# Design review: a minibinder against a Flavobacterium Activator of Hsp90 ATPase-like protein

The target is an Activator of Hsp90 ATPase-like protein from Flavobacterium.

Target sequence: MSAKIIHKTVNLKASPERVWQVLLESPYIEEWYAEFGEDLKVETDWSPGSKYRVVDKNGFGMIGKIAENVPMKTLSIEPEGMVKDHKDDFESAEAKQLKGNRETYWLSETAEGTKLDIESACSEEYADMMADMWDKALVIIKKLSEK

Starting binder sequence: SEEEEVKRIKEEYSDVIELLKYENGFLPIVFRYLYKKVKEAGEGGTEEKFREEANEVIEKKAKQVAKEKGIDEEIVKKVFKYQLLIFILEVRKQ

Predicted complex (target, then binder):
């Protein structure tokens, strides 16, 4: 199984501060996270090195850490394991296949607002679905940012 | 009934369900995505069209997983269809 990297870029007519708020803060994060799963719950304080845990209503998800947080510039998340039935799993083959993966957001200030770049790893098998989910999530991010 | 079929598969194939727990954890995400796409197309017959697309996903995935894990393909299909039935029963209650 090979990992694929999804790349997305969107130009937002909003300040980097507003975009950052939409990306990380409630209630905005829940709105665009909904494209990826039902009732996703995120546990993190967003500080570098802190836990990042996201689990859907079925107790399925991912656990890792915040690898980088430079406010209004860069957020990077490093997966370390899987969650199944609300239990963290760092040891299975499935969990270990996450090593080396990242999900990273970059913000750049532009004349009209903010350029947001996203890179996210996923399995080749699900790459088309995940890319479409990102497209739909970015529509929501743009809507919320440009209010 | 489909509820009875879910119970029977769970009882008969509990070991395989456990062996495929990550596949079965991820399938509801795929089914939710497919269901939303079919519903957004707005042509009516949402459940029937969703079942057609979901069964295609199940057939392809079961072939891959059966080969990778050395499990009978028909058993893998039953376990994935078990997850599809659970999804459909949940959607009907909404």
């Amino acid at each position: 199984m090979s990992a694929k990297i999804i790349h997305k870029t969107v130009n937002l007519k909003a300040s980097p501060e507003r975009v950052w708020q939409v990306l990380l803060e409630s209630p905005y994060i829940e709105e665009w996270y909904a494209e990826f799963g039902e009732d996703l719950k995120v546990e993190t304080d967003w500080s570098p090195g802190s836990k990042y845990r996201v689990v859907d209503k079925n107790g399925f998800g991912m656990i890792g850490k915040i690898a980088e947080n430079v406010p209004m510039k860069t957020l990077s998340i490093e997966p370390e394991g899987m969650v199944k039935d609300h239990k963290d799993d760092f040891e299975s083959a499935e969990a270990k296949q996450l090593k080396g993966n990242r999900e990273t957001y970059w913000l750049s200030e532009t004349a009209e607002g903010t350029k947001l770049d996203i890179e996210s790893a996923c399995s080749e098998e699900y790459a088309d679905m995940m890319a479409d989910m990102w497209d739909k999530a970015l529509v929501i991010i743009k809507k919320l940012s440009e209010k | 009934s489909e509820e009875e079929e879910v119970k029977r598969i769970k009882e008969e194939y509990s070991d395989v369900i456990e062996l495929l727990k990550y596949e079965n954890g991820f399938l509801p995400i795929v089914f939710r995505y497919l269901y939303k796409k079919v519903k957004e197309a707005g042509e009516g017959g949402t459940e029937e069209k969703f079942r057609e697309e979901a069964n295609e996903v199940i057939e392809k995935k079961a072939k891959q997983v059966a080969k990778e894990k050395g499990i009978d393909e028909e058993i893998v299909k039953k376990v994935f269809k078990y997850q599809l039935l659970i999804f459909i029963l949940e959607v009907r209650k909404q």

Every structure and every change in binding described here is predicted, and none is measured.

## The first helix and the surrounding salt bridges

The first mutant, Phe26Met in the binder's first helix, is favored by the calculation over the starting design. Phenylalanine lies against the target's Phe60, Tyr126 and Met129, while methionine keeps only the two aromatic partners. A flexible side chain may fit these rings more comfortably than a rigid one. This mutant becomes the reference, the best design so far, on which further mutations are made.

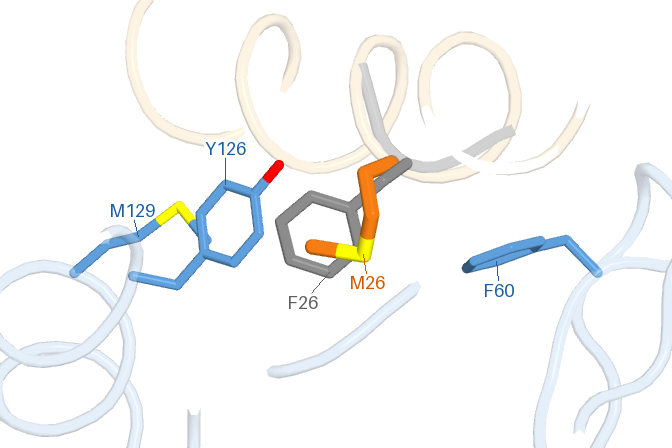
Phe26Met, with the old side chain in gray, the new one in orange and the target's Phe60, Tyr126 and Met129 in blue. Dashes in these pictures mark polar contacts in a single prediction; the text goes by what most predictions agree on, which may be fewer bonds.

With Val6Ala, Lys36Arg and Glu90Asp, predicted affinity is higher. Binder position 6 has no lasting contact with the target. Arg36 preserves a salt bridge to the target's Glu35, and Asp90, in the third helix, preserves one to its Lys57. Binder Tyr22 loses contact with target Asp89, including a hydrogen bond. The contacts do not explain the gain, but all three mutations join the reference.

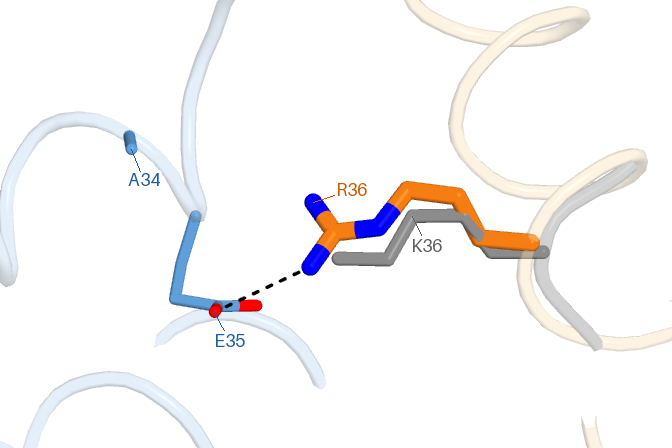
Lys36Arg beside the target's Ala34 and Glu35.

## Around the target's Phe60, Met82 and Lys84

Tyr22Leu, Tyr33Thr and Arg36Phe together are strongly disfavored by the calculation. In the reference, Tyr22 rests against the target's Phe60, Met82, Lys84 and Glu94. Binder Tyr33 lies along a target helix at Met129, Asp132 and Met133, donating a hydrogen bond to the aspartate. The mutant cannot be placed reliably, plausibly because it gives up both rings and the Arg36 salt bridge at once.

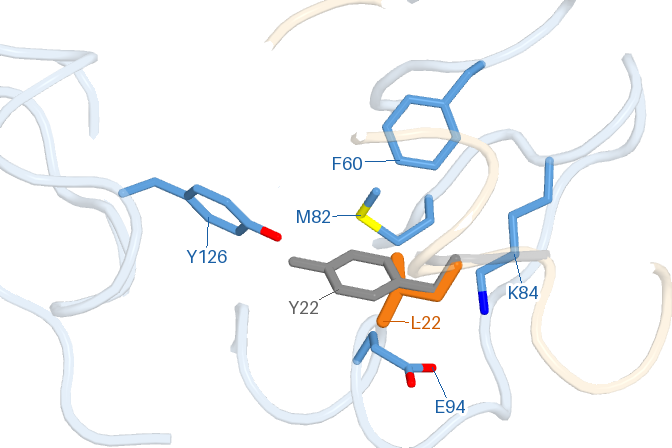
Tyr22Leu laid onto the earlier design's pose, with the target's Phe60, Met82, Lys84 and Glu94.

The mutant carrying Gly25Ile, Arg32Val and Gln64Tyr is far inferior by the score. Gly25 only grazes target Phe60, whereas isoleucine takes up the target's Met82, Lys84 and Glu94. The binder shifts and its Tyr22 leaves target Phe60 and Met82, suggesting competition for the same space. Val32 loses the arginine's hydrogen bond to the backbone of target Ala34 and its close fit against Gly37 and Glu38. Position 64, in the binder's second helix, stays peripheral.

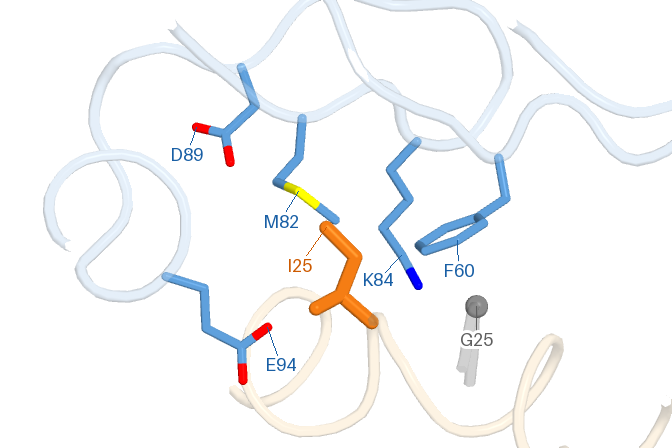
Gly25Ile among the target's Phe60, Met82, Lys84 and Glu94.

For Tyr22Glu, Ile29Val, Arg32Pro and Arg36Lys, predicted affinity is much lower. In a shifted pose, Glu22 pairs with target Lys84 but sits near the like charge of target Asp89. Pro32 has no stable partner and may distort the first helix. Val29 still meets target Phe60 and Lys36 still pairs with target Glu35, so positions 22 and 32 are the likelier causes.

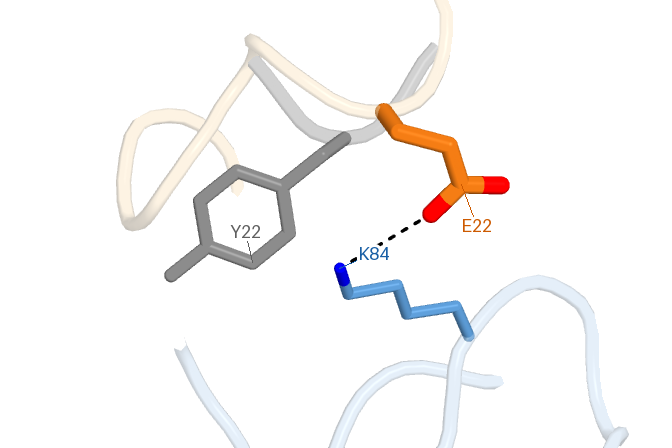
Tyr22Glu near the target's Lys84, with the old binder laid onto the new pose.

Lys21Glu, Arg51Tyr and Asp90Glu leave predicted affinity about unchanged, and the reference stands. Binder position 21 leans on target Lys84 with either charge, which suggests that charge matters little there. Position 51, in the second helix, remains out of contact. Glu90 only brushes target Lys57, so the salt bridge made by Asp90 appears dispensable.

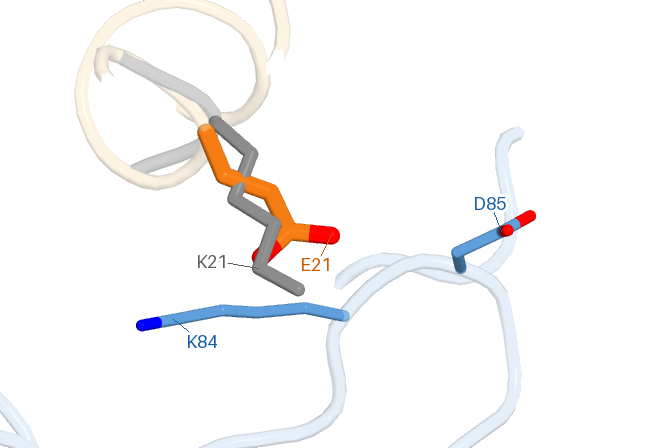
Lys21Glu beside the target's Lys84 and Asp85.

Combining Tyr22Asp, Met26Ile, Arg32Gln and Lys37Ala gives a mutant that the calculation strongly disfavors. Of the tyrosine's target partners, Asp22 keeps only Lys84, and Gln32 loses the hydrogen bond to target Ala34. Ile26 retains both aromatic neighbors, while Ala37 gives up only glancing contacts. Again the losses point to positions 22 and 32, where shorter side chains probably cannot span the same surface.

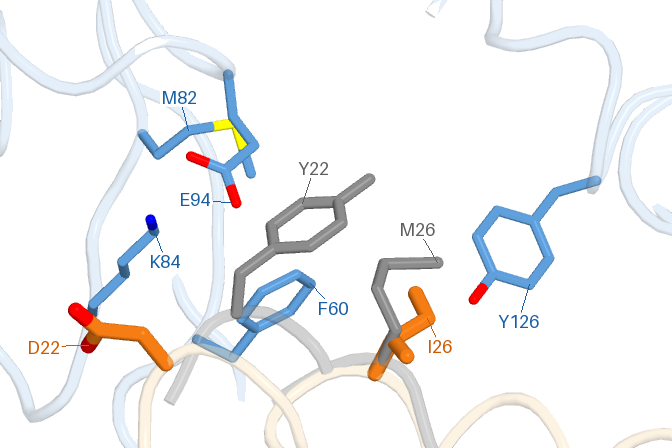
Tyr22Asp and Met26Ile with the target's Phe60, Met82, Lys84, Glu94 and Tyr126.

With Met26Glu, Ile29Leu and Lys61Ser, the design is far inferior by the score. Glu26 trades nonpolar contact with target Phe60 and Tyr126 for a hydrogen bond to the latter, and a charge is probably costly in so hydrophobic a spot. The binder moves, taking Leu29 away from target Phe60 to target Phe36 and Met133. In the second helix, Ser61 loses the salt bridge to target Glu125, although binder Lys60 picks it up.

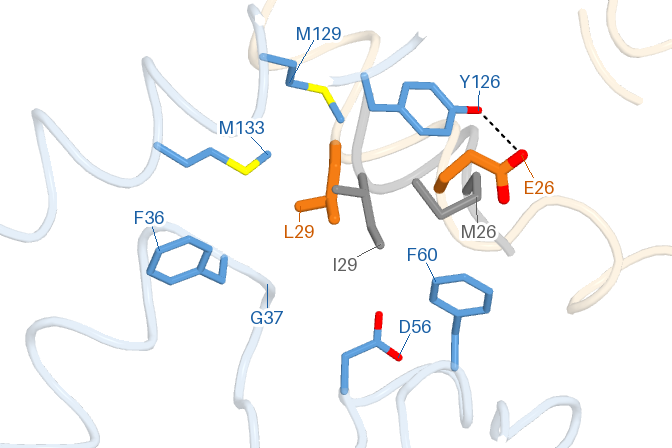
Ile29Leu and Met26Glu with the target's Phe36, Phe60, Tyr126 and Met133.

Tyr22Gln, Met26Pro and Ile29Phe make predicted affinity much lower. Gln22, like the aspartate before it, holds only target Lys84. Pro26 loses target Tyr126 and removes a backbone hydrogen bond donor from the first helix. Phe29 reaches both Phe60 and Met133 on the target, but any benefit seems outweighed by the other two changes.

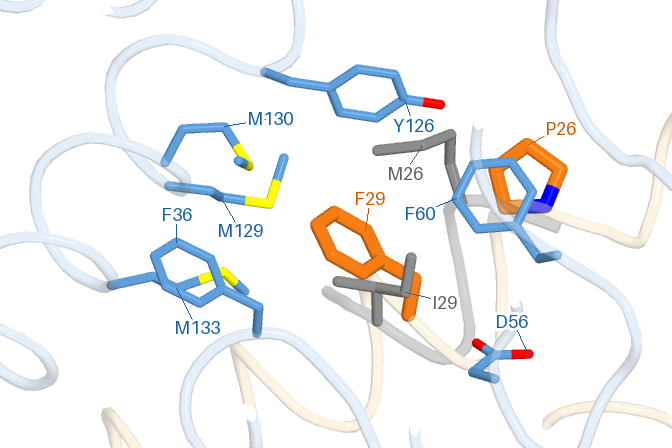
Ile29Phe and Met26Pro with the target's Phe60, Tyr126, Met129 and Met133.

## Along the target helix from Glu125 to Lys136

The mutant with Tyr33Phe, Lys37Arg and Lys61Arg is disfavored by the calculation. Phe33 covers the same target residues as tyrosine but cannot hydrogen bond to target Asp132. Arg37 makes no lasting contact, and Arg61 keeps the salt bridge to target Glu125 while fitting less closely against it. The missing hydroxyl is a plausible cause, though it is not tested alone.

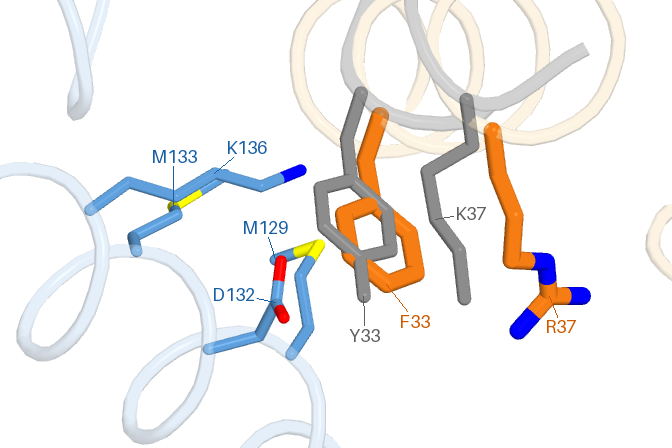
Tyr33Phe and Lys37Arg facing the target's Met129, Asp132, Met133 and Lys136.

After Tyr33Glu, Glu40Pro and Lys61Glu, predicted affinity is far lower. Glu33 gains a salt bridge to target Lys136 but loses the bond to target Asp132. Pro40 gives up a faint contact with the same lysine. At binder position 61, the charge reversal puts an acid next to target Glu125, presumably turning attraction into repulsion.

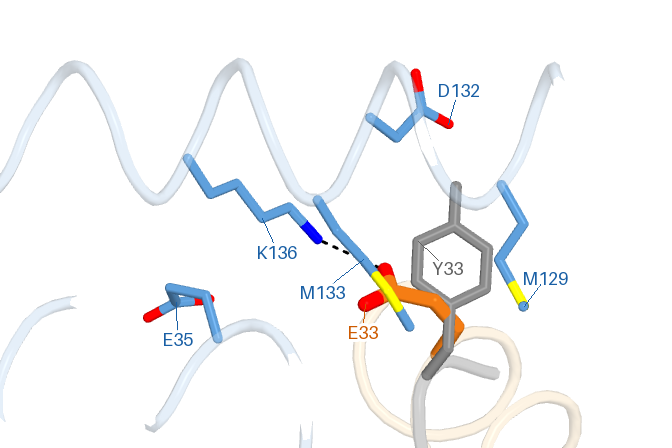
Tyr33Glu with the target's Met129, Asp132, Met133 and Lys136.

Ile29Val, Tyr33Ile and Gln94His yield a mutant much inferior by the score. No dependable complex is predicted, so its contacts are unknown. In the reference, Ile29 sits on target Phe60 and the terminal Gln94 merely skims target Glu38. Losing the ring and hydroxyl of binder Tyr33 is the largest chemical change and the likeliest explanation.

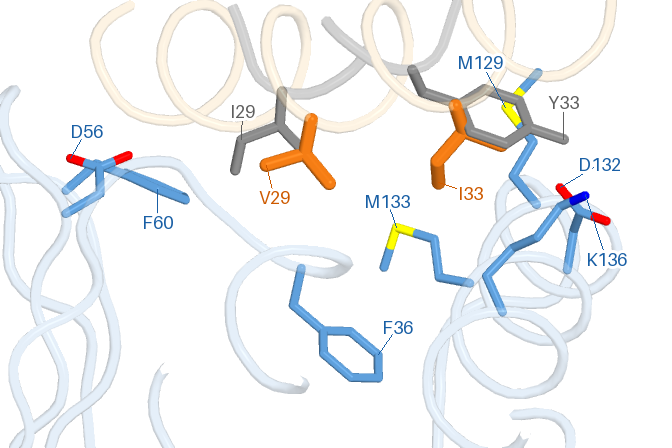
Tyr33Ile and Ile29Val with the target's Phe60, Met129, Asp132 and Met133.

## The polar rim and the hydrophobic center

The set Lys21Arg, Arg32Gln and Lys61Val is heavily disfavored by the calculation. Arg21 has only a loose hold on target Lys84. Gln32 still meets target Glu38 but loses its neighbors Gly37 and Ala34, and Val61 cannot form a salt bridge with target Glu125. The central hydrophobic contacts persist, which suggests that the polar contacts around them matter in their own right.

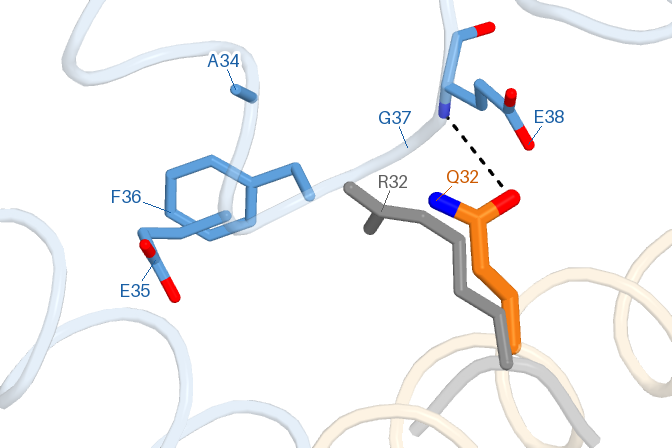
Arg32Gln beside the target's Ala34, Gly37 and Glu38.

For Lys21Tyr, Gly25Glu, Tyr33Ile and Arg36Phe, predicted affinity is much lower. Tyr21 adds contact with target Phe60 and a hydrogen bond to the backbone of target Asp85. However, Glu25 brings its charge near target Asp56, Ile33 loses target Asp132, and Phe36 finds no partner in place of target Glu35. Binder Ile29 and Arg32 also lose contacts, so the new interactions seem to be poor compensation for the old.

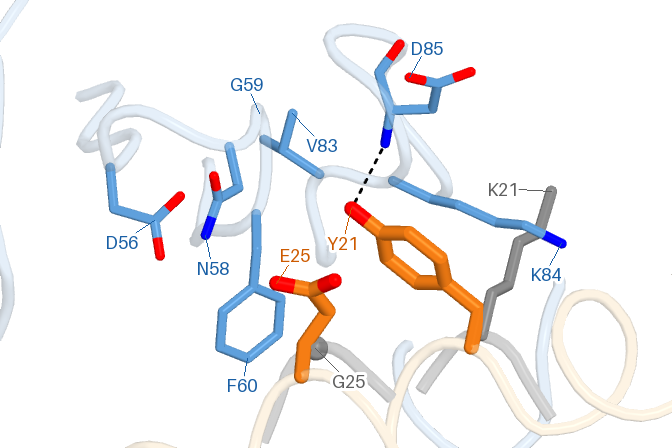
Lys21Tyr and Gly25Glu with the target's Asp56, Phe60, Lys84 and Asp85.

The single mutation Tyr33Lys is far inferior by the score. Lysine forms a salt bridge with target Asp132 and still touches target Met129, but it loses target Met133. Nearby, binder Val30 and Arg32 come away from the target's Tyr126 and Gly37, respectively. Here the loss can be assigned to one mutation, and it suggests that a charge pair cannot replace a broad ring lying across two methionines.

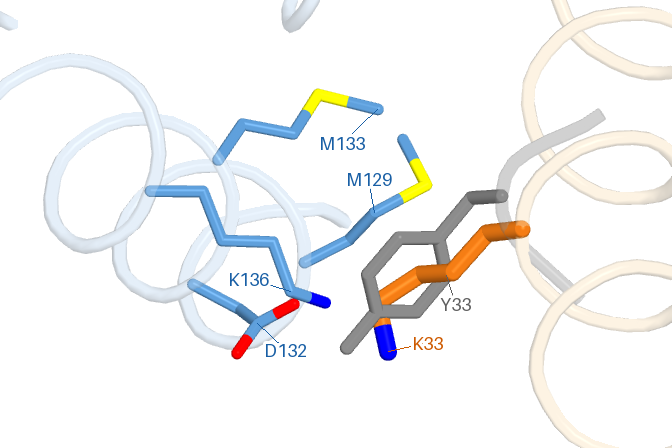
Tyr33Lys facing the target's Met129, Asp132, Met133 and Lys136.

Together, Gly25Trp, Met26Ile, Arg36Lys and Glu52Lys are strongly disfavored by the calculation. Trp25 settles on target Phe60 and Met82, while Ile26 loses that phenylalanine and keeps only target Tyr126. Lys36 retains the salt bridge to target Glu35, and binder position 52 stays off the interface. The bulky tryptophan may prevent the helix from seating closely, though the contacts alone do not explain so large a loss.

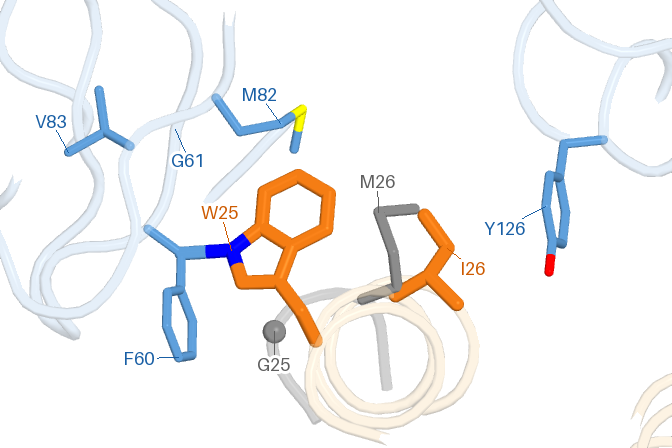
Gly25Trp and Met26Ile with the target's Phe60, Met82 and Tyr126.

With Gly25Ile, Val30Asp and Arg36Phe, predicted affinity is far lower, and the model finds no trustworthy placement. Val30 in the reference nestles against target Tyr126 and Met129, a nonpolar setting that should suit aspartate poorly. Added bulk at binder position 25 and the loss of the charge at position 36 may also contribute.

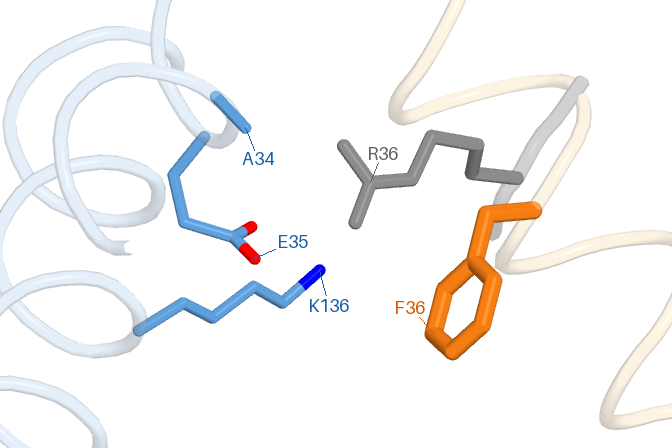
Arg36Phe laid onto the earlier design's pose, with the target's Ala34, Glu35 and Lys136.

The mutant carrying Glu2Asp, Lys21Gln, Pro28Arg and Phe87Tyr is superior by the score. Pro28 hardly reaches target Asn58, whereas Arg28 forms a salt bridge with target Glu38, despite lying near the like charge of target Lys57. Removing proline may also steady the first helix. Gln21 stays on target Lys84, Asp2 has no partner, and Tyr87 in the third helix just grazes target Glu38. Elsewhere, binder Ile29 gains target Met129, Arg36 gains a hydrogen bond to the backbone of target Ala34, and Asp90 loses its salt bridge. Pro28Arg is a plausible contributor but is not isolated, and all four mutations are carried forward.

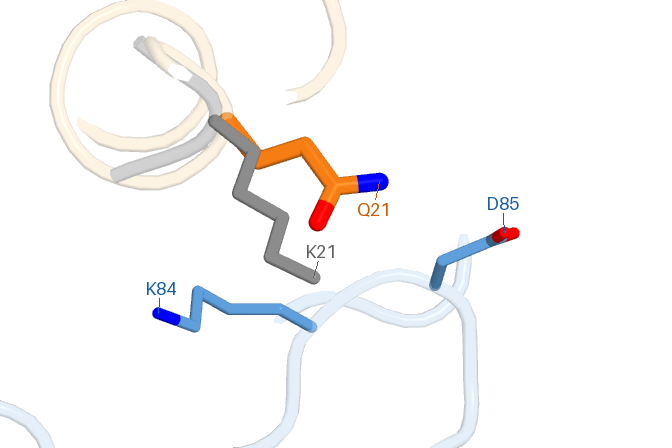
Lys21Gln beside the target's Lys84 and Asp85.

## The interface as a whole

The best design combines Glu2Asp, Val6Ala, Lys21Gln, Phe26Met, Pro28Arg, Lys36Arg, Phe87Tyr and Glu90Asp. Its predicted affinity is far higher than that of the starting design, and its interface is modelled with confidence.

Final binder sequence: SDEEEAKRIKEEYSDVIELLQYENGMLRIVFRYLYRKVKEAGEGGTEEKFREEANEVIEKKAKQVAKEKGIDEEIVKKVFKYQLLIYILDVRKQ

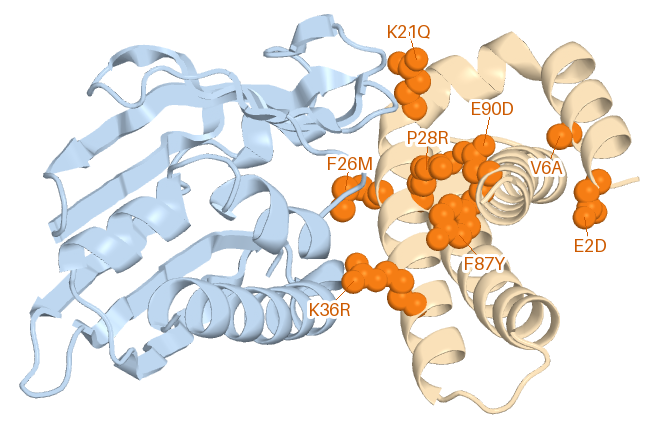
The whole final complex, with the target in pale blue, the binder in pale orange and the side chains that differ from the start as orange spheres.

The predictions favor a binder whose first helix lays a hydrophobic face across the target's Phe60, Tyr126 and Met129. Methionine is preferred to phenylalanine at binder position 26, alongside the aliphatic Ile29 and Val30. A tyrosine flanks this face at each end: Tyr22 against target Phe60, Met82 and Glu94, and Tyr33 across target Met129 and Met133 with its hydroxyl on Asp132. Only positions 26 and 33 are tested singly, so the other preferences are inferred from combinations.

Around this center, the calculation favors long, positively charged side chains facing the target's acids and exposed backbone. Binder Arg28 pairs with target Glu38, Arg36 with target Glu35, and Lys61 with target Glu125, while Arg32 and Arg36 both bond to the backbone of target Ala34. Binder Glu40 adds a pair of the opposite polarity with target Lys136. Binder position 21 appears tolerant, and a salt bridge from position 90 seems unnecessary.

The predictions argue against replacing either tyrosine, even with a residue that gains a salt bridge. They also disfavor the mutants that enlarge binder Gly25, put an acid at position 26 or 30, remove the positive charge at position 32, 36 or 61, or introduce proline into the first helix.